Mutating an antibody against a mercuric ion binding protein

The target was the mercuric ion binding protein from Acetobacteraceae: MKPITRLAAALGLVLATGTMASAAEQMATLEVQNVSCVTCAPIVKRTLTRVPGVSRVAVTEGNGTATATVTFDTAKADVAALVQATTNAGFPSRAVQ

The starting design was an antibody Fv, numbered here sequentially along each chain: VH: QVQLVQSGAEVKKPGSSVKVSCKASGGTFRNYNFSWVRQAPGQGLEWMGWIIILADFTNYAQKFQGRVIITADESSNTAYMELNSLKSEDTAVYYCAKRQPLSNTAKGVGEFTSMLIWGQGTMVTVSS VL: DIVLTQTPLSLPVSLGDQASISCRSSQSLVDGNGNTYLHWYLQKPGQSPKLLIYKVSNRFSGVPDRFSGSGSGTDFTLKISRVEAEDLGVYFCSQDIPFRPTTFGAGTKLELK

Computed backbone of the complex, before any changes:
Amino acid sequence: MKPITRLAAALGLVLATGTMASAAEQMATLEVQNVSCVTCAPIVKRTLTRVPGVSRVAVTEGNGTATATVTFDTAKADVAALVQATTNAGFPSRAVQ
Amino acid sequence: QVQLVQSGAEVKKPGSSVKVSCKASGGTFRNYNFSWVRQAPGQGLEWMGWIIILADFTNYAQKFQGRVIITADESSNTAYMELNSLKSEDTAVYYCAKRQPLSNTAKGVGEFTSMLIWGQGTMVTVSS
Amino acid sequence: DIVLTQTPLSLPVSLGDQASISCRSSQSLVDGNGNTYLHWYLQKPGQSPKLLIYKVSNRFSGVPDRFSGSGSGTDFTLKISRVEAEDLGVYFCSQDIPFRPTTFGAGTKLELK
């Protein structure tokens, strides 16, 4: 003899957050080398911004390097395209994480 | 594979201008970084400048600053070098050259290399 | 600008000889990350330059292992362990520290005695 304990009342709330369209945009972080001149970080930012599908670029300088955070449309770009763009411009890079 | 084909030889008079073209085939042109390098007869190599097409950025050797204009036309996949106010000492073969990145696809690792792919050269003769 | 001094300017050889070419830089070619931007090119008669060695010691794809590069700081060497006829031409060292003017050595002509 067990009491009828509970309603499954909260389970409906799980579905309310599942509508996120994940295919549109993604974020990648790149570690960028050769960022050792006054114009280098602006060039890195401009280079990444002009890759088709990129919507946002933030560049934080380090000591001869930079960290670039890039938001992009996965239908138009991928991490390899971002790395190729900076490397072509003279800034070898790699994806972090 | 990327190939660079340059415009034909030119004979010019002192004081005139020349515009050498460098048409790229293969790959994605907007991603290219071009240098222009010249070589006078019997002489060594002399860097003139470069363009990073995607960054819309050019840099010129001090010797040519004010006389050289390096451009690119994405609609025709062609880079250009224009040299103004020609002198007899500008007689040379003019090369376009581009870097070819070596990318590791596993983590998107890029590797920086030097001028890998060279055009065939364009002889420019400046004489009276 | 960074000056590259090549020696010798002319290097007469017999086929099968070992050859050694020096390139000295007026300043260090090492960046803050430890990369050294010294490269070697071969220009055969009537041809465009071709990349042989990049970043001091890395042979480009298809370059025979008889070619080797070494050095550090300001002093660099290209060696050919056994010269073949296809190796004849002019060798240039070059530096291209990113976002600085690219410079070349004057060249070393490798030619038959």

All structures were generated by a model, and all effects on binding were predicted from them rather than measured.

Trial 1 changed heavy-chain Val109 to Phe and Gly110 to Tyr, and came out ahead of the starting design in the prediction. In CDR-H3, Val109 had rested against the target's Arg94 alone, while the phenyl ring spread across Glu31, Gln33, Pro92, Ser93 and Arg94. Position 110 traded a backbone hydrogen bond with target Ser93 for packing against Thr87, and heavy-chain Lys107 gained a backbone hydrogen bond to target Arg94. The rings probably covered surface that small residues could not reach, though neither was tested alone. This variant became the reference, the best design so far and the base for further mutations.

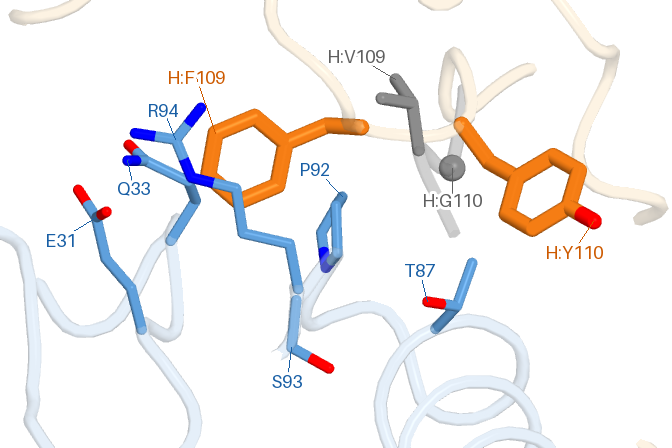
Heavy-chain Val109 to Phe and Gly110 to Tyr, with the old binder laid onto the new pose, old side chains in gray, new ones in orange, and target residues including Thr87, Ser93 and Arg94 in blue. Only one of the repeated predictions is pictured each time, with dashes for its possible hydrogen bonds; a bond that most other predictions lack is treated as absent in the text.

Trial 2 combined heavy-chain Leu54 to Asn, Ala55 to Leu and Tyr110 to Arg, and underperformed the reference by a wide margin in silico. In CDR-H2, Asn54 kept the backbone hydrogen bond to target Arg50 but lost leucine's packing against Thr47 and Arg50. Leu55 added contact with target Arg46, while Arg110 found no stable partner. Losing nonpolar packing at two sites may have been the cost, although the antibody also adopted a different pose.

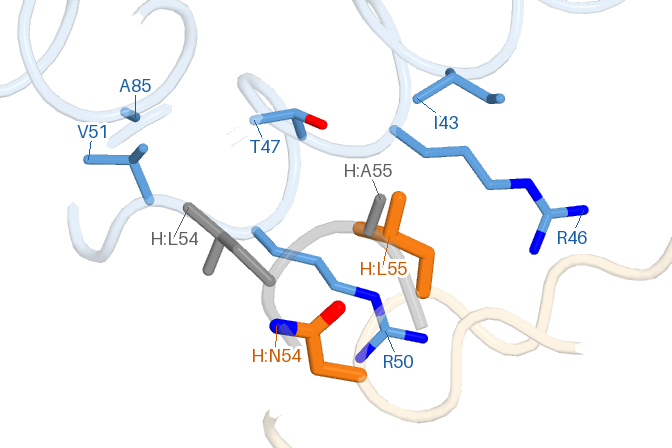
Heavy-chain Leu54 to Asn and Ala55 to Leu beside target Arg46, Thr47, Arg50 and Val51.

In trial 3, heavy-chain Asn33 to Ile and Pro101 to Ile, together with light-chain Pro98 to Ser, were predicted to be severely damaging. Pro101 in CDR-H3 had sat against target Thr87 and Asn88, Pro98 in CDR-L3 against target Asn34, and Asn33 in CDR-H1 had grazed target Asn88 and Ala89. The variant could not be placed reliably, leaving no new contacts to interpret. Proline restricts the backbone, so replacing both may have loosened their loops.

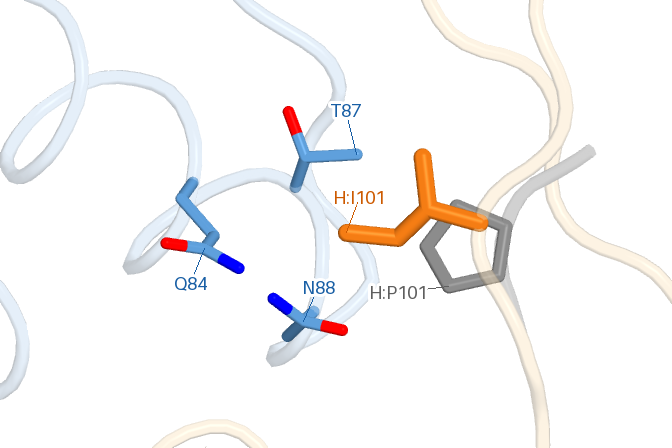
Heavy-chain Pro101 to Ile, laid onto the earlier design's pose, near target Gln84, Thr87 and Asn88.

Trial 4 took heavy-chain Asn33 to Gln and Gly108 to Gln, and came out behind in the prediction. Gln33 still only brushed target Asn88 and Ala89, and Gln108 skimmed target Ser93 and Arg94. Meanwhile, heavy-chain Lys107 lost its backbone hydrogen bond to target Arg94. Perhaps the neighboring glycine had allowed a loop shape that glutamine disfavored.

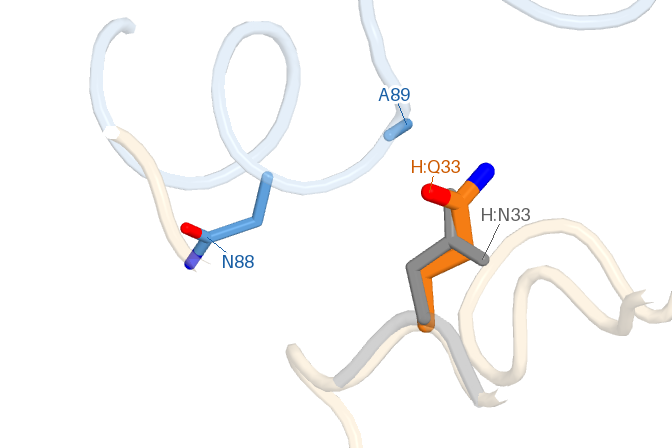
Heavy-chain Asn33 to Gln next to target Asn88 and Ala89.

With heavy-chain Leu54 to Ile and Met115 to Leu, trial 5 outperformed the reference in silico. Ile54 preserved the contacts with target Thr47 and Arg50 and also reached Val51, suggesting that its branching fitted the end of this helix better. Heavy-chain Ala55 gained packing against target Arg46, while heavy-chain Asp56 lost its salt bridge to that arginine. Position 115 made no consistent target contact before or after, so any contribution was probably indirect. Both mutations were carried forward.

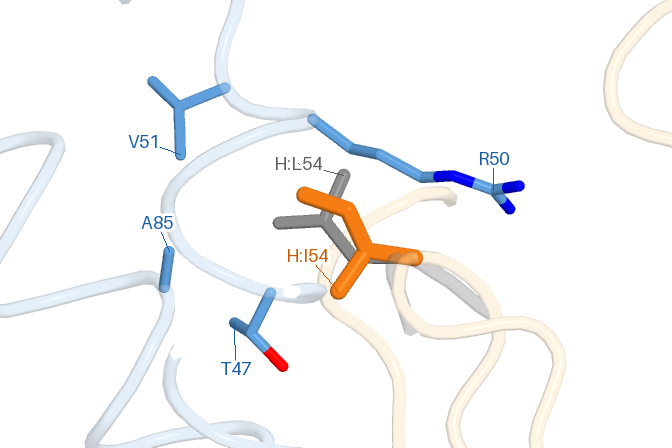
Heavy-chain Leu54 to Ile among target Thr47, Arg50, Val51 and Ala85.

Trial 6 introduced heavy-chain Thr113 to Val and Ser114 to Val with light-chain Tyr37 to Ala, a set predicted to be advantageous. Val113, with a methyl where threonine had a hydroxyl, made a new contact with target Gly90, while position 114 stayed off the target. Removing Tyr37 from CDR-L1 cost a hydrogen bond to target Asn34, but light-chain Asn33 supplied one instead. Heavy-chain Asn33 settled against target Ala89 and hydrogen-bonded to its backbone. These gains apparently outweighed the packing lost by heavy-chain Ala55 at target Arg46 and by heavy-chain Phe112 at target Gly90 and Pro92. All three mutations entered the reference.

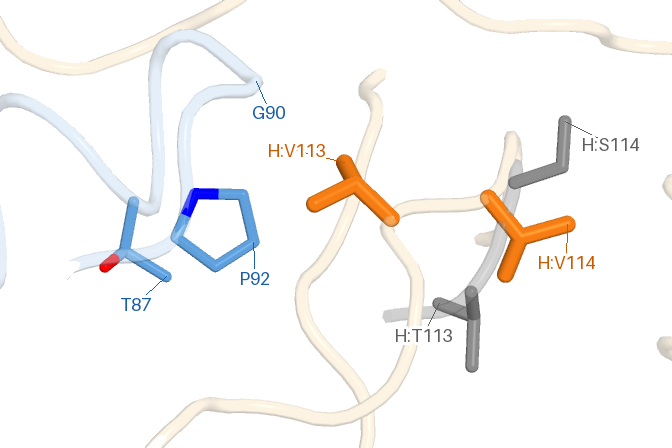
Heavy-chain Thr113 to Val and Ser114 to Val near target Thr87, Gly90 and Pro92.

Trial 7 made one mutation, heavy-chain Arg30 to Trp, and fell far behind in the prediction. This CDR-H1 arginine had lain against target Pro52, whereas tryptophan made no lasting contact. Heavy-chain Asn33 also lost its hold on target Ala89, and heavy-chain Phe57 left target Thr39, although heavy-chain Asn31 gained a backbone hydrogen bond to target Asn88. The rigid ring seemingly could not follow the path of the flexible arginine and disturbed other contacts.

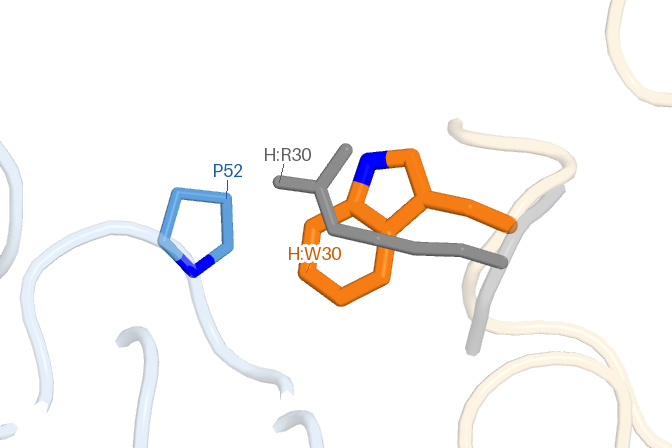
Heavy-chain Arg30 to Trp beside target Pro52.

Heavy-chain Asn31 to Ile, Ala55 to Thr and Asp56 to Tyr made up trial 8, which underperformed heavily in silico. Position 31 exchanged packing against target Asn88 for a backbone hydrogen bond to it and contact with Ala85. Thr55 kept the backbone bond to target Arg46, and Tyr56 both leaned on and hydrogen-bonded to target Arg50. These contacts did not explain the drop. One possible cause was charge repulsion, since heavy-chain Arg30 now bonded to the backbone of target Arg50 with their positive charges close together.

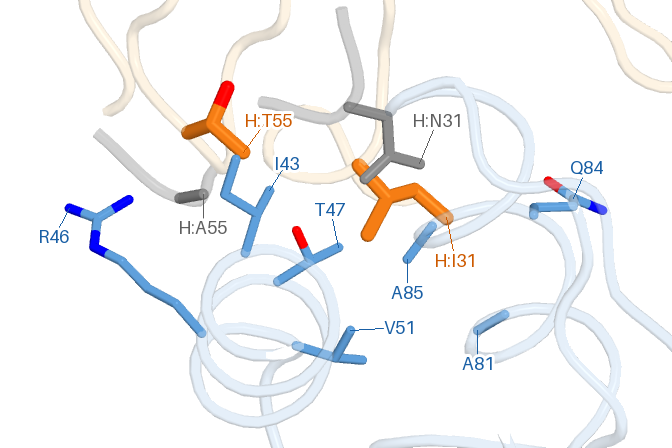
Heavy-chain Asn31 to Ile and Ala55 to Thr, with target residues including Arg46, Thr47 and Ala85.

Trial 9 changed heavy-chain Asp56 to Phe and Tyr110 to Leu, plus light-chain Asn33 to His, and was predicted to be strongly damaging. Phe56 lay against target Arg46 and Arg50, which aspartate had only grazed, but the swap removed a negative charge beside them. Position 110 moved from target Thr87 to Gln33, and the light-chain hydrogen bond switched from target Asn34 to Gln33. Heavy-chain Ile54 lost target Val51, while heavy-chain Glu74 gained a salt bridge to target Arg50. The new contacts were apparently poor substitutes for the old.

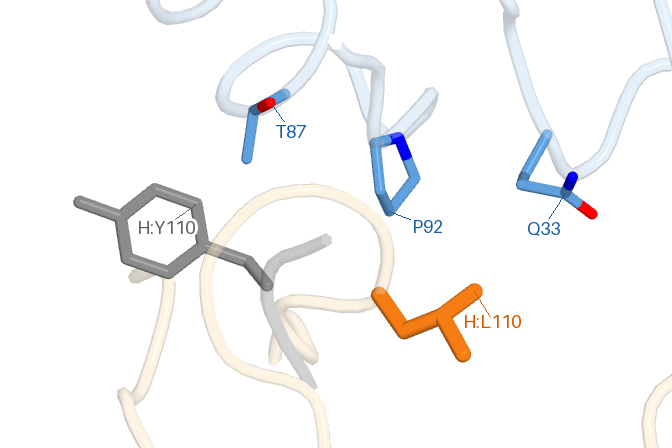
Heavy-chain Tyr110 to Leu near target Gln33, Thr87 and Pro92.

In trial 10, heavy-chain Arg99 to Ser and Phe109 to Glu came out far behind in the prediction. Position 99 had no regular target contact in either form. Glutamate might have been expected to pair with target Arg94, but it gave up the ring's packing against Ser93 and Arg94 and merely brushed Gln33. Heavy-chain Ile54, Phe57 and Pro101 also lost contacts, and gains elsewhere, including the restored salt bridge from heavy-chain Asp56 to target Arg46, did not appear to compensate.

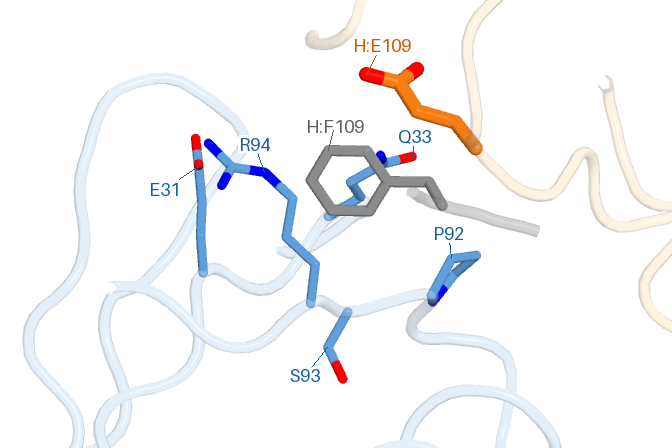
Heavy-chain Phe109 to Glu with target Glu31, Gln33, Pro92, Ser93 and Arg94.

Trial 11 joined heavy-chain Phe109 to Glu with Pro101 to Thr and Phe112 to Tyr, and underperformed in silico. Glu109 had no stable target contact, Thr101 only skimmed target Thr87 and Asn88, and position 112 remained disengaged. Heavy-chain Asn31 and Asn33 lost their packing against target Asn88 and Ala89. Both glutamate variants thus suggested a preference for a ring at 109, though neither isolated it.

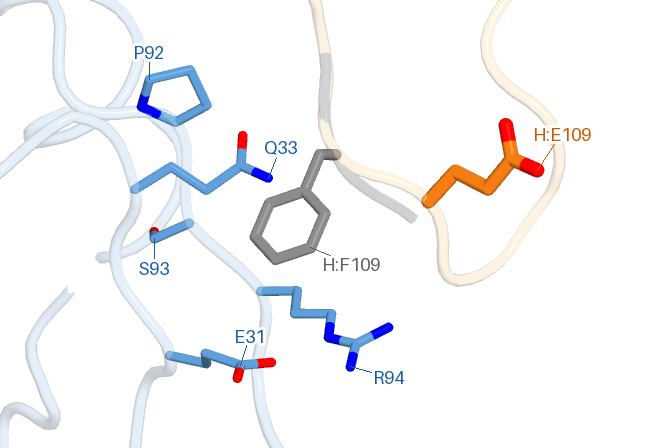
Heavy-chain Phe109 to Glu beside target residues including Gln33, Ser93 and Arg94.

Trial 12 changed only heavy-chain Phe57 to Trp, which was predicted to be advantageous. This CDR-H2 phenylalanine had touched target Thr39 and Ile43, and the larger indole kept both while extending to Pro42 and Arg46. Heavy-chain Ala55 regained its packing against target Arg46, and light-chain Phe99 picked up target Cys37. The broader ring probably suited this face of the helix because it spanned successive turns. The variant became the new reference.

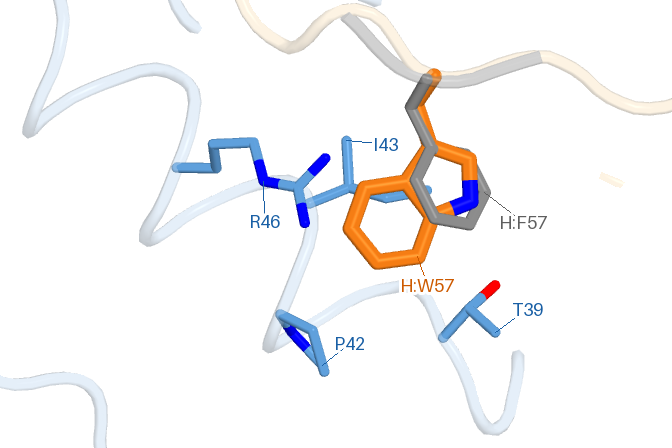
Heavy-chain Phe57 to Trp alongside target Thr39, Pro42, Ile43 and Arg46.

Heavy-chain Glu111 to His, in trial 13, was predicted to be tolerated, finishing about level with the reference. Both side chains made only glancing contact with target Gln33 and Pro92, so the charge at this CDR-H3 position seemed to matter little. The reference kept glutamate.

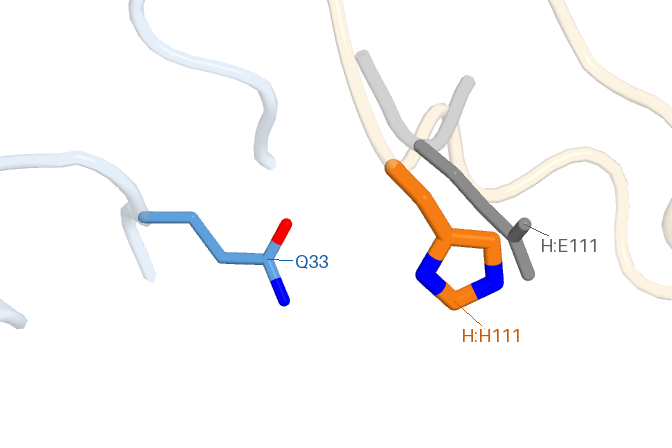
Heavy-chain Glu111 to His near target Gln33.

Trial 14 paired heavy-chain Pro101 to Ala with Tyr110 to Arg, and greatly underperformed in silico. Both original residues had pressed against target Thr87. Ala101 now scarcely reached target Thr87 and Asn88, and Arg110 again found no steady partner. Heavy-chain Phe109 spread over more of the target, but heavy-chain Asn33, Ile54 and Ala55 each lost packing. Uncovering target Thr87 was a plausible part of the cost.

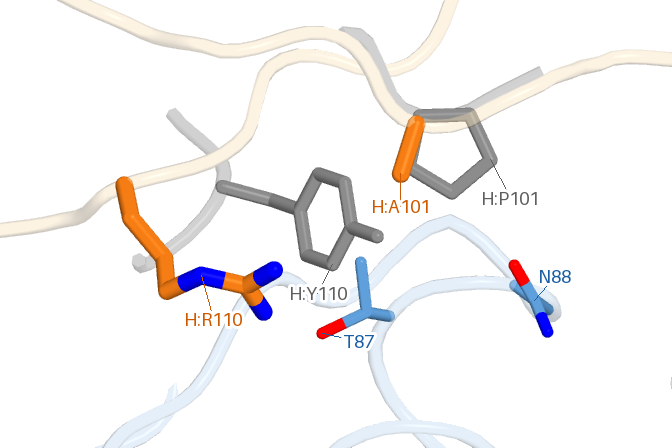
Heavy-chain Pro101 to Ala and Tyr110 to Arg beside target Thr87 and Asn88.

Trial 15 brought heavy-chain Ile52 to Phe, Ala55 to Phe and Tyr110 to Phe, and the prediction put it far behind. In the reference, these residues had rested against target Ala89, Arg46 and Thr87, respectively. No trustworthy pose emerged for the variant. Two new rings may have crowded CDR-H2, although the loss of the tyrosine hydroxyl could also have mattered.

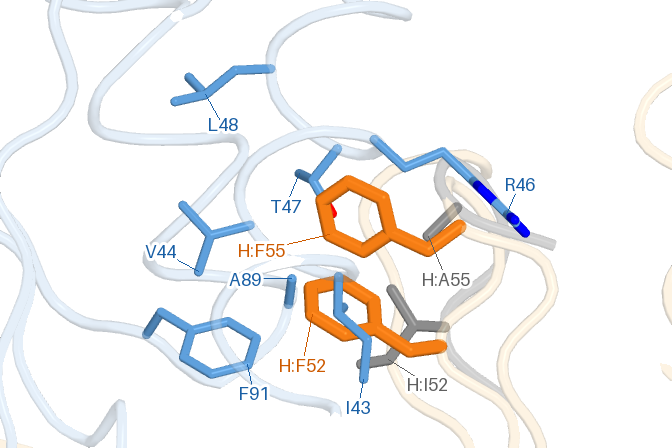
Heavy-chain Ile52 to Phe and Ala55 to Phe, laid onto the earlier design's pose, near target Ile43, Arg46, Ala89 and Phe91.

In trial 16, heavy-chain Pro101 to Ile and light-chain Val30 to Leu were predicted to be highly damaging. Ile101 kept target Asn88 but lost Thr87, while light-chain position 30 stayed off the target. Heavy-chain Asn33 shifted its hydrogen bond from target Ala89 to Asn88, and heavy-chain Arg30 left target Pro52 and approached the like-charged Arg50. Proline may therefore have helped position the neighboring loop as well as its own.

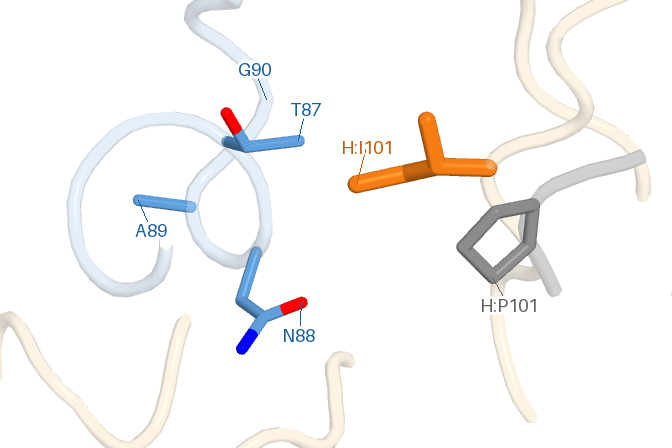
Heavy-chain Pro101 to Ile, with the old binder laid onto the new pose, near target Thr87, Asn88, Ala89 and Gly90.

Trial 17 changed heavy-chain Ala55 to Asp and Trp57 to Gly, and came out far behind in the prediction. Its placement was too uncertain to show whether Asp55 could pair with target Arg46 or Arg50. Glycine removed the whole ring that had covered the target helix from Thr39 to Arg46, a likely cost, and aspartate may also have fitted poorly in alanine's place.

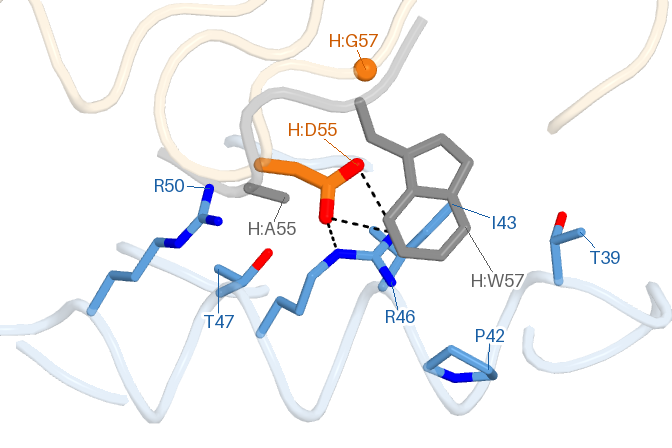
Heavy-chain Ala55 to Asp and Trp57 to Gly, with target residues including Thr39, Ile43, Arg46 and Arg50.

The best design overall was the one from trial 12, which far outperformed the starting design in silico and had a confidently predicted interface. It carried heavy-chain Leu54 to Ile, Phe57 to Trp, Val109 to Phe, Gly110 to Tyr, Thr113 to Val, Ser114 to Val and Met115 to Leu, plus light-chain Tyr37 to Ala.

Its sequence was: VH: QVQLVQSGAEVKKPGSSVKVSCKASGGTFRNYNFSWVRQAPGQGLEWMGWIIIIADWTNYAQKFQGRVIITADESSNTAYMELNSLKSEDTAVYYCAKRQPLSNTAKGFYEFVVLLIWGQGTMVTVSS VL: DIVLTQTPLSLPVSLGDQASISCRSSQSLVDGNGNTALHWYLQKPGQSPKLLIYKVSNRFSGVPDRFSGSGSGTDFTLKISRVEAEDLGVYFCSQDIPFRPTTFGAGTKLELK

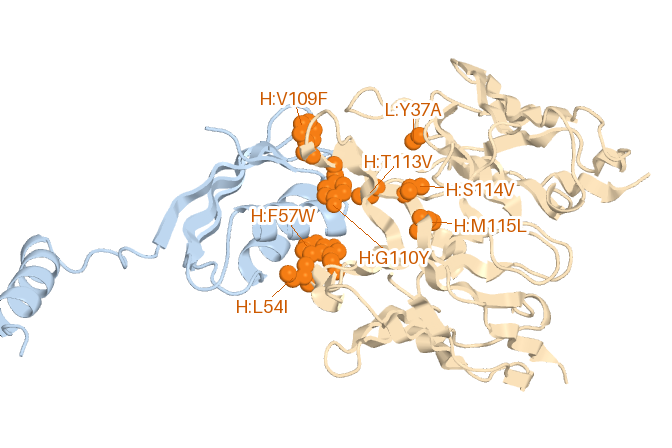
The whole final complex, with the target in pale blue, the binder in pale orange and side chains that differ from the start as orange spheres.

Against this target, the predictions favored close packing by aromatic and branched side chains. Along the target helix from Thr39 to Arg50, that meant a broad tryptophan at heavy-chain 57, a branched hydrophobic residue at 54 and a small alanine at 55. Across target Thr87 to Arg94, they favored heavy-chain Phe109 and Tyr110, the rigid Pro101, the nonpolar Ile52 and Val113, and a short Asn33 able to hydrogen-bond to the target backbone. Heavy-chain Arg30 covered target Pro52, while light-chain Asn33, Pro98 and Phe99 held the region around target Asn34, with the ring also reaching target Cys37, Cys40 and Phe91.

The clearest predicted liability, tested alone, was tryptophan at heavy-chain 30. Every variant that replaced heavy-chain Asn33, Ala55, Pro101, Phe109 or Tyr110, or put a ring at 56, also fell behind, although those mutations always came with others. The predictions gave no support for trading packing for charge near the target's arginines, and they favored keeping the binder's positive charge clear of target Arg50.